# Mutating a nanobody against a Crossiella phosphopantetheine-binding protein

The target is a phosphopantetheine-binding protein from an unclassified Crossiella, or possibly one domain of it: MEMVWDARFEALLRDALDGLPEDAPLTGQAELAALGLSSIRAMALLVALEREFDVEFDVEELDADMFTSPDSLWHALSGLMSTASH

The starting nanobody (VHH) has 124 residues: QVQLQESGGGLEQAGDSLRLSCAASGLTLSKHDMGWFRQAPGKEREFVAYISGRDGSTYYTNSVKGRFTISRDNAKNTVYLQMNSLKPEDTAVYYCARFLISGSPENEGNYIYWGQGTQVTVSS

Modelled complex:
Amino acid sequence: MEMVWDARFEALLRDALDGLPEDAPLTGQAELAALGLSSIRAMALLVALEREFDVEFDVEELDADMFTSPDSLWHALSGLMSTASH
Amino acid sequence: QVQLQESGGGLEQAGDSLRLSCAASGLTLSKHDMGWFRQAPGKEREFVAYISGRDGSTYYTNSVKGRFTISRDNAKNTVYLQMNSLKPEDTAVYYCARFLISGSPENEGNYIYWGQGTQVTVSS
Repeated sequence: MEMVWDARFEALLRDALDGLPEDAPLTGQAELAALGLSSIRAMALLVALEREFDVEFDVEELDADMFTSPDSLWHALSGLMSTASH
Repeated sequence: QVQLQESGGGLEQAGDSLRLSCAASGLTLSKHDMGWFRQAPGKEREFVAYISGRDGSTYYTNSVKGRFTISRDNAKNTVYLQMNSLKPEDTAVYYCARFLISGSPENEGNYIYWGQGTQVTVSS
């Protein structure tokens, strides 16, 4: 099932990738590691997401499954946004 | 703040044994996949050993199989590298790190929270 994510999320995620042409589609199941997401870039991306969406990621909850694809990362972010809202 | 600290390095003779430790603050090591790398002078950092947080399975570079063992102690929040039958070719600074990005455990770009390293020197 393809998730629909916020345009701000896609922009920040594309900035963290290296192997995706600017005009290429970013599919929900795309393998982020194959698109150049390294651990250093992933942490920079998390900081940017924390600032943009006013959330905080827990270092103990970070795992490889979260960074597998745009869908998995968006799912984690959406969960944090849900618990932070009124 | 996550910090990893390697220790236990030293000067050894070929054939000796040595155990390295990787202690963490700010991170529960037993919950995560961890690895050891090493860097000899003038060379690229290379993979040594990996341990899975999920099931404890391990993986080693070929040159250390049968001689090195990666393990962990949950009570001490520490990961170990037991190095037996040391060779001069094992001389390097040894680093531990957390495997974060799905991919090859041999790819250092998939790791984060690198320690400062501990020097191991093996003389003939």

The target site includes helical residues A33, S39, M43, V59, E60, A64, D65, F67 and T68, and loop residues G36, L37, S38 and L62. The nanobody meets it mainly through CDR3, with CDR1 beside target E60. Numbering runs sequentially along each chain rather than following an antibody scheme.

All structures and binding effects here are computed, and only experiments could confirm them. Each variant is made from the baseline, the best design so far, and compared with it.

## G26P/L27F

G26 and L27 in CDR1 only graze target V59 and E60. What happens with proline and phenylalanine here? The modelled interaction gets weaker, and the variant has no reliable placement. Proline may restrict a backbone that glycine leaves flexible, but either mutation could be responsible.

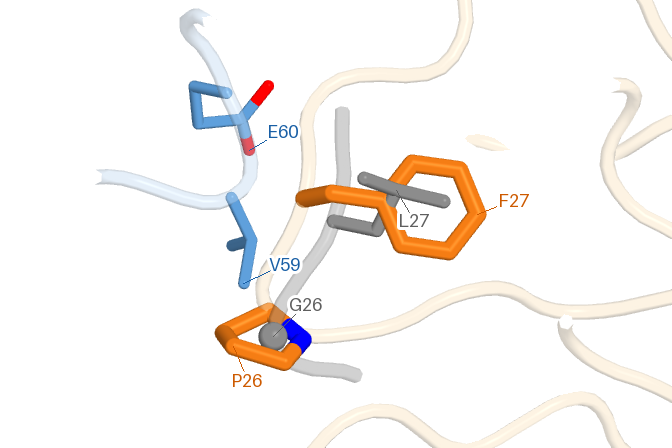
G26P/L27F is laid onto the earlier pose near V59 and E60, with old side chains gray, new ones orange and target residues blue. Throughout, dashed lines are the polar contacts of just the one model drawn; only those that persist from model to model count as bonds in the text.

## H32Q

H32 in CDR1 rests against target E60 and hydrogen-bonds to it. How does glutamine compare? The modelled interaction hardly changes, so H32 stays. Q32 only brushes target E60 and L62, suggesting that the histidine's bond is dispensable.

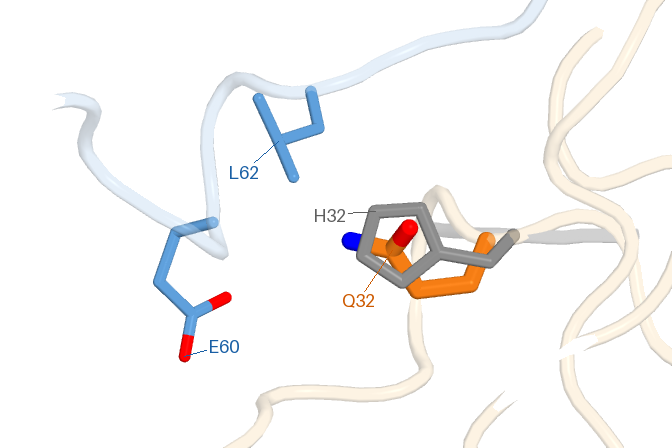
H32Q is shown with target E60 and L62.

## L100Q/S102T/G109A

In CDR3, L100 lies against target S39 and F67, S102 skims A33, A64 and T68, and G109 bonds backbone to backbone with S39. What comes of changing all three? The result is a weaker modelled interaction with an uncertain pose. Polar glutamine may suit the target's F67 ring less than leucine does, though its effect is not isolated.

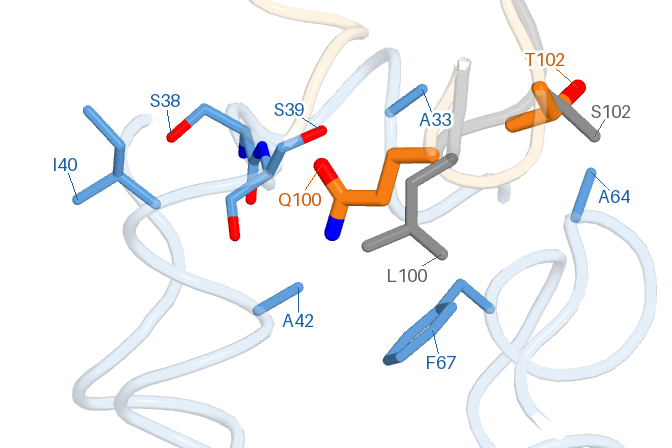
L100Q and S102T are laid onto the earlier pose near target A33, S39, A64 and F67.

## R98F/Y113I

R98 in CDR3 hydrogen-bonds to the backbone of target V59 and L62, while Y113 lightly touches those residues and M43. How do two hydrophobic replacements fare? They weaken the modelled interaction, and no dependable pose emerges. Phenylalanine's side chain cannot donate hydrogen bonds, a plausible cost, although Y113I may contribute.

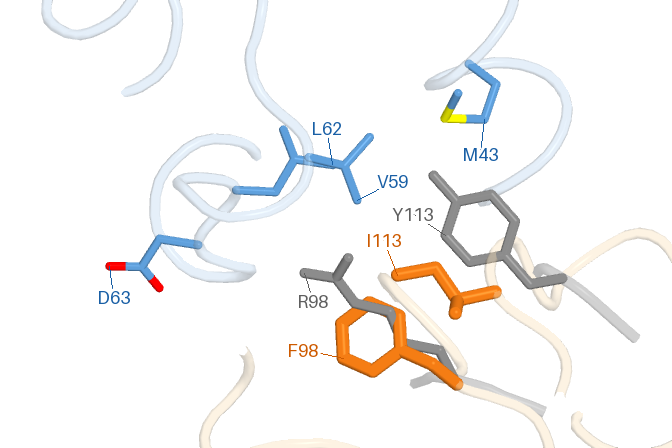
R98F/Y113I is shown with target M43, V59, L62 and D63.

## G26Y/I101V

G26 sits at the edge of the interface, and I101 in CDR3 nestles against target S38, S39 and F67. What if the first grows and the second shrinks? The modelled interaction weakens, leaving the placement unclear. Valine may fill the space less well, or tyrosine may disturb CDR1.

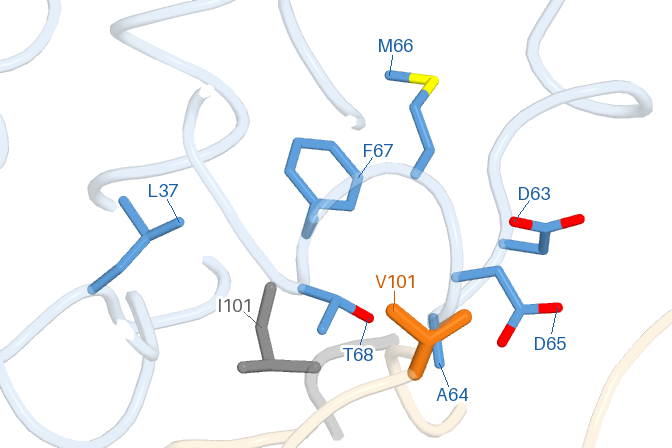
I101V is laid onto the earlier pose near target L37, A64, F67 and T68.

## S102D

S102 has only glancing contact with target A33, A64 and T68. What does a negative charge do here? It leaves the modelled interaction about the same and is not kept. D102 meets target A64 and hydrogen-bonds to T68, but repulsion from nearby target D65 may cancel the benefit.

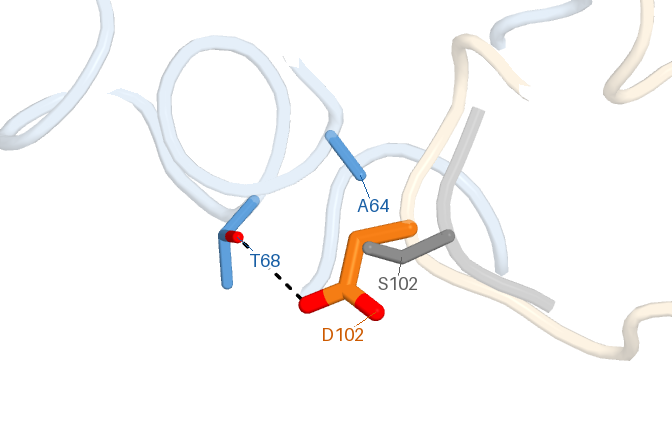
S102D is shown with target A64 and T68.

## L100R/I101Y/Y113F

L100 and I101 both contact target S39 and F67, while Y113 is peripheral. How does the site respond to arginine, tyrosine and phenylalanine? With a weaker modelled interaction and no trustworthy pose. Charge and bulk near target F67 may disrupt the packing, but the individual effects are unknown.

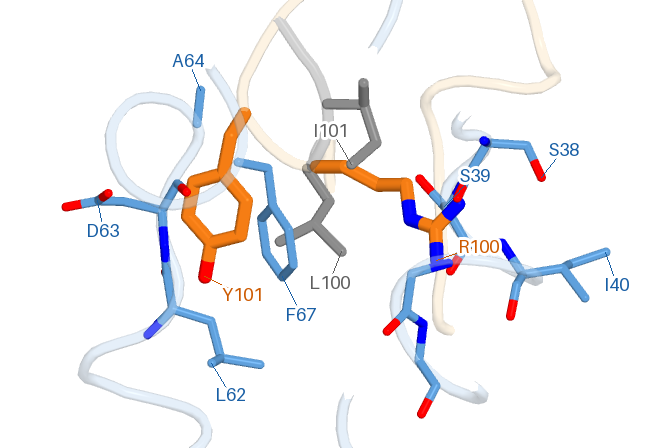
L100R and I101Y are laid onto the earlier pose near target S39, M43, L62 and F67.

## R98E/L100A/Y111L

R98 bonds to the backbone of target V59 and L62, L100 contacts S39 and F67, and the backbone of Y111 in CDR3 bonds to S39. What follows from a charge reversal and two smaller side chains? The modelled interaction is weaker and the pose unresolved. Glutamate cannot replace arginine as a donor, and alanine offers little packing surface, so several causes are possible.

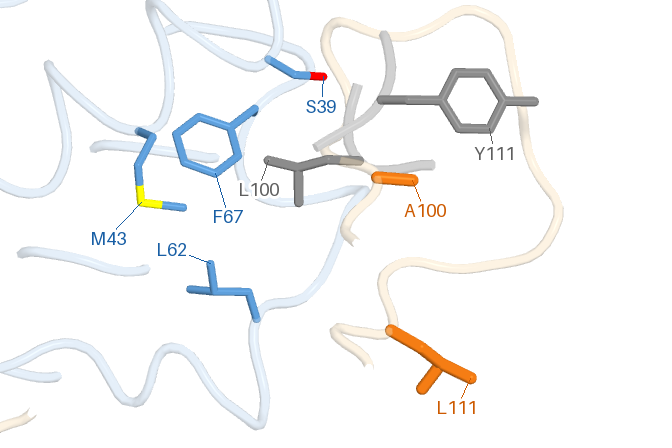
L100A and Y111L are shown with target S39, M43, L62 and F67.

## H32R/I112Y

H32 bonds to target E60, and I112 in CDR3 leans on target S39 and M43. What do larger side chains do at both positions? The modelled interaction loses strength, with no settled placement. Arginine could in principle pair with target E60, but either replacement may be too bulky.

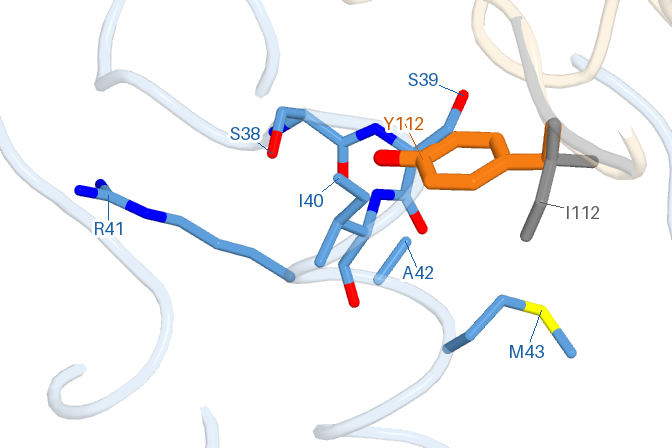
I112Y is laid onto the earlier pose near target S39, A42 and M43.

## G109R/Y113H

G109 holds target S39 through its backbone, and Y113 skims target M43, V59 and L62. Where do arginine and histidine leave the design? The modelled interaction is essentially level, and the baseline stands.

R109 keeps the backbone bond, adds further bonding to target S39 and contacts S38, while H113 just brushes V59. Nanobody F99 also gains contact with target A64. These gains may be offset by R109's closeness to the positive target R41 and the loss of H32's bond to E60.

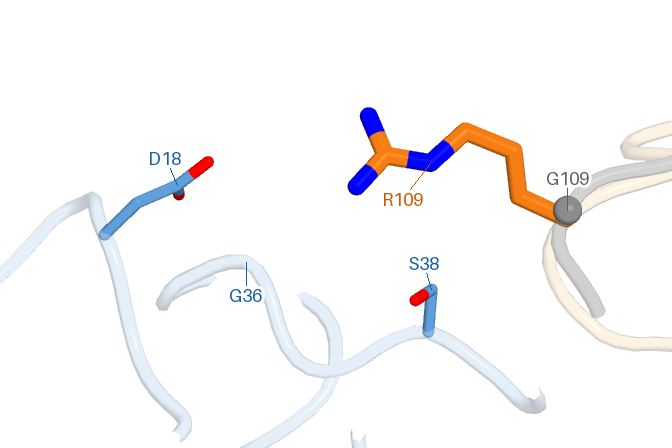
G109R is shown with target D18, G36 and S38.

## N110Y

N110 in CDR3 hydrogen-bonds to target S39 through its backbone. What is the effect of an aromatic ring here? The modelled interaction gets much stronger, and this variant becomes the baseline.

Y110 settles against target A33, probably because a broad ring can cover alanine's small nonpolar surface. The gain comes despite losing the bond at 110, one of T28's bonds to target E60, and I112's contact with target S39.

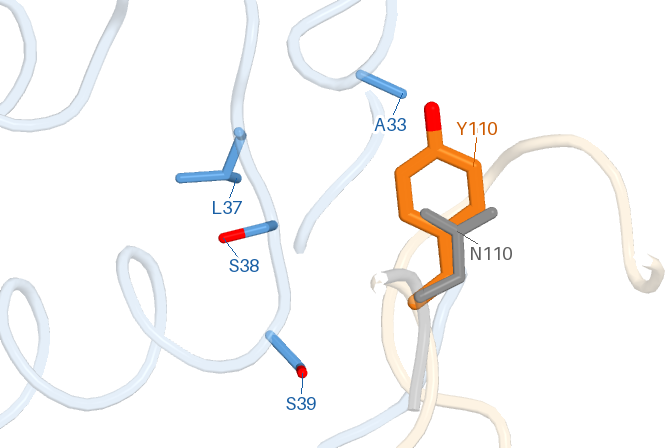
N110Y is shown with target A33, L37, S38 and S39.

## S52R/S102P/G109R

S52 in CDR2 has no steady target contact. In this baseline, S102 touches target A64 and T68 and bonds to T68, while G109's backbone bonds to S39. What do two arginines and a proline bring? A stronger modelled interaction, so all three are carried forward.

P102 gives up the hydrogen bond but contacts target F67 as well as A64 and T68. R109 keeps the S39 bonds and reaches target S38, while R52 has no lasting contact. Proline may add nonpolar packing and stiffen the loop, but the credit cannot be divided.

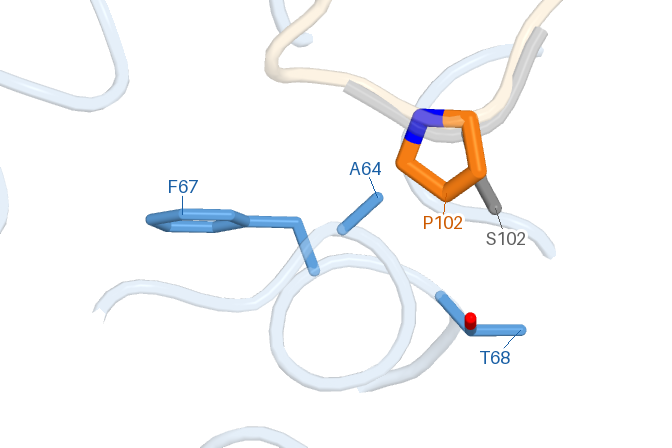
S102P is shown with target A64, F67 and T68.

## Y110N

Y110 rests on target A33. What does returning to asparagine do in this new setting? The modelled interaction weakens. N110 only grazes target L37 and S39, and H32 loses its packing against target E60. The ring apparently still matters alongside the newer mutations.

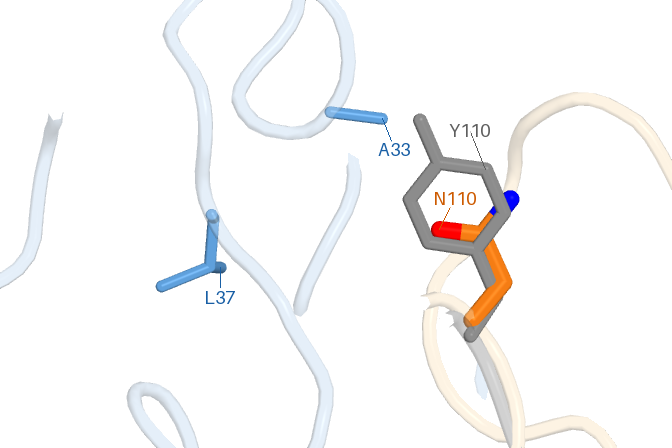
Y110N is shown with target A33 and L37.

## Y110R

The baseline still has Y110 against target A33. How does long, charged arginine compare? The modelled interaction becomes far weaker. R110 makes only faint contact with target A33 and S39. Together with the asparagine result, this suggests that the spot favors a broad, largely nonpolar face over length or polarity.

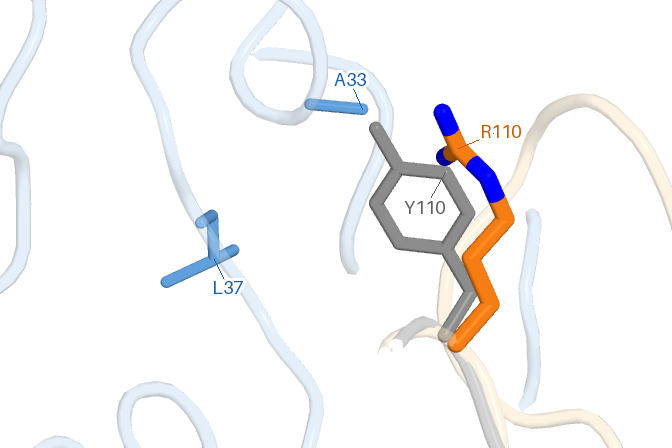
Y110R is shown with target A33 and L37.

## G26E/T28E/Y111L

In CDR1, G26 brushes target E60 and T28's backbone bonds to it, while in CDR3 Y111's backbone bonds to target S39. What happens with two glutamates and a leucine? The modelled interaction weakens sharply, and the pose becomes unreliable. Repulsion from target E60 is plausible, but Y111L, present in an earlier weaker variant too, may share the blame.

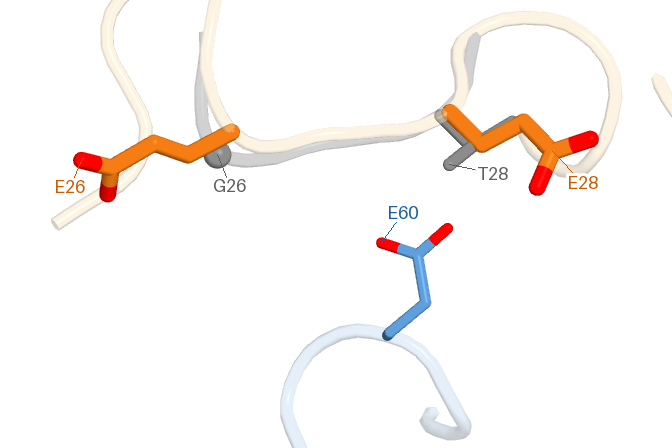
G26E and T28E are laid onto the earlier pose near target E60.

## R98K/Y111W

R98 bonds to the backbone of target V59 and L62 and lies against L62, while Y111's backbone bonds to S39. What comes of swapping each for a chemical relative? The modelled interaction strengthens, and both mutations join the baseline.

K98 retains only the bond to target L62, and W111 keeps the one to S39. The pair preserves a positive donor and an aromatic ring, but the contacts do not explain the gain.

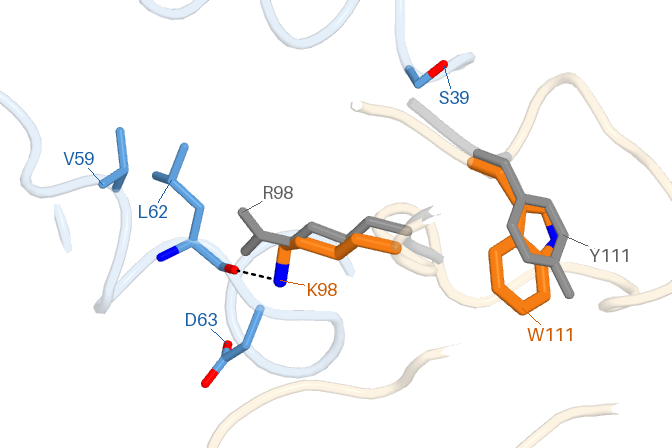
R98K/Y111W is shown with target S39, V59, L62 and D63.

## R109E

R109 bonds to the backbone of target G36, touches S38 and holds S39 through its own backbone. Does reversing the charge matter? The modelled interaction is little altered, and R109 stays. E109 loses the target G36 and S38 contacts but keeps the S39 bonds, suggesting that the backbone does the main work.

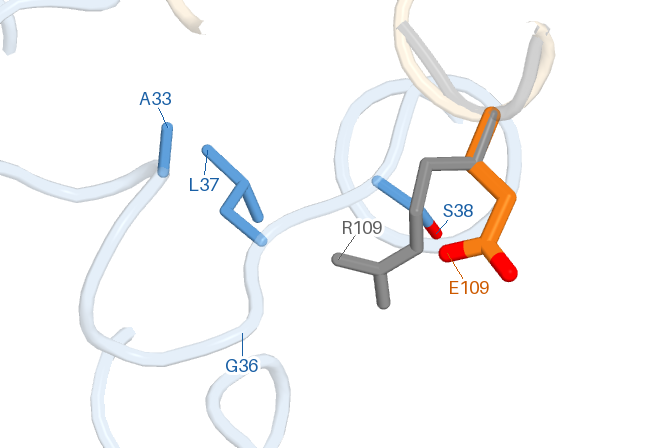
R109E is shown with target A33, G36, L37 and S38.

## L100Y

L100 now sits among target S39, L62 and F67. What does an aromatic ring do here? The modelled interaction is much weaker, with no credible placement. Tyrosine is probably too bulky or rigid for this space. Since the variants carrying glutamine, arginine or alanine also fared worse, leucine's combination of size and hydrophobicity may be what fits.

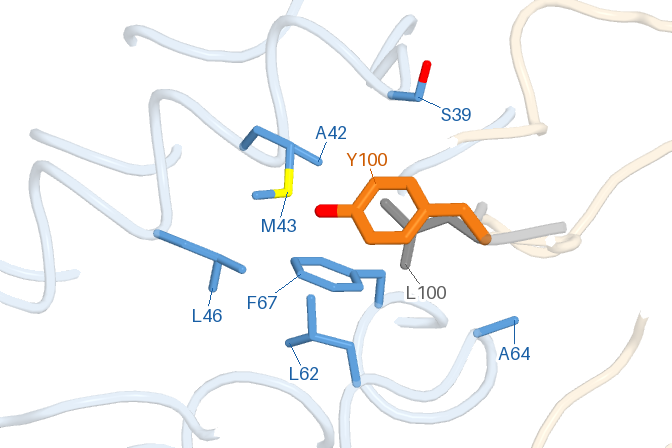
L100Y is shown with target S39, M43, L62 and F67.

## R109Q

R109 contacts target G36, S38 and S39. How does neutral glutamine fare? The modelled interaction stays about the same, and the baseline is unchanged. Like glutamate, Q109 keeps only the backbone bonds to target S39, so charge seems to matter little here.

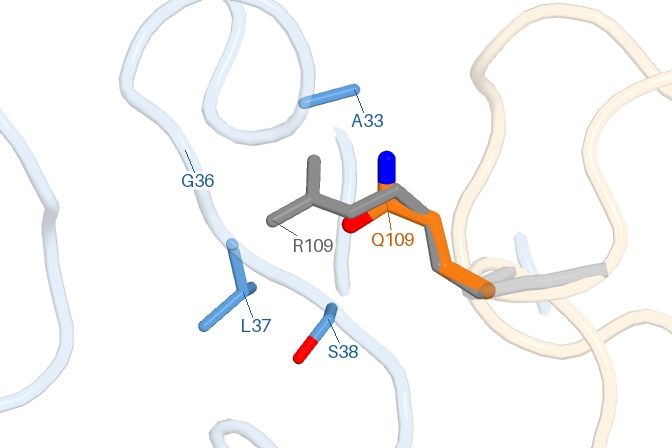
R109Q is shown with target A33, G36, L37 and S38.

## The resulting nanobody

The best design carries S52R/R98K/S102P/G109R/N110Y/Y111W: QVQLQESGGGLEQAGDSLRLSCAASGLTLSKHDMGWFRQAPGKEREFVAYIRGRDGSTYYTNSVKGRFTISRDNAKNTVYLQMNSLKPEDTAVYYCAKFLIPGSPENERYWIYWGQGTQVTVSS

Its modelled interaction is far stronger than the starting design's, and its interface is predicted with confidence. The unmutated R54 in CDR2 now forms a salt bridge with target D65.

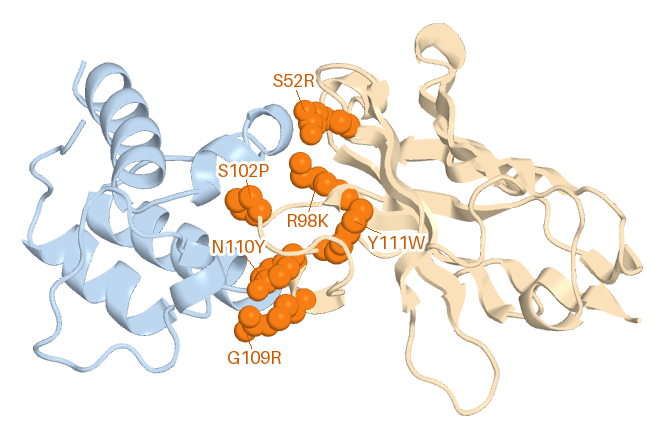
The final complex shows the target in pale blue, the nanobody in pale orange and the changed side chains as orange spheres.

## What this target wants from a binder

The predictions favor an interface carried by CDR3. The clearest preferences are tyrosine at 110 against target A33 and leucine at 100 among target S39, L62 and F67. I101 and P102 extend the nonpolar packing around target F67, and I112 covers M43, though these choices are not tested alone.

Also favored, as a pair, are a positive donor at 98 for the backbone of target L62 and an aromatic residue at 111. The backbones of 109 and 111 hold target S39, with arginine, glutamate or glutamine all tolerated at 109. In CDR1, T28 and H32 meet target E60, although glutamine at 32 does about as well.

The predictions argue against asparagine or arginine at 110 and tyrosine at 100. More tentatively, because the evidence comes from combined mutations, they disfavor replacing G26, removing the donor at 98, resizing I101 or I112, putting leucine at 111 and placing acidic residues beside target E60.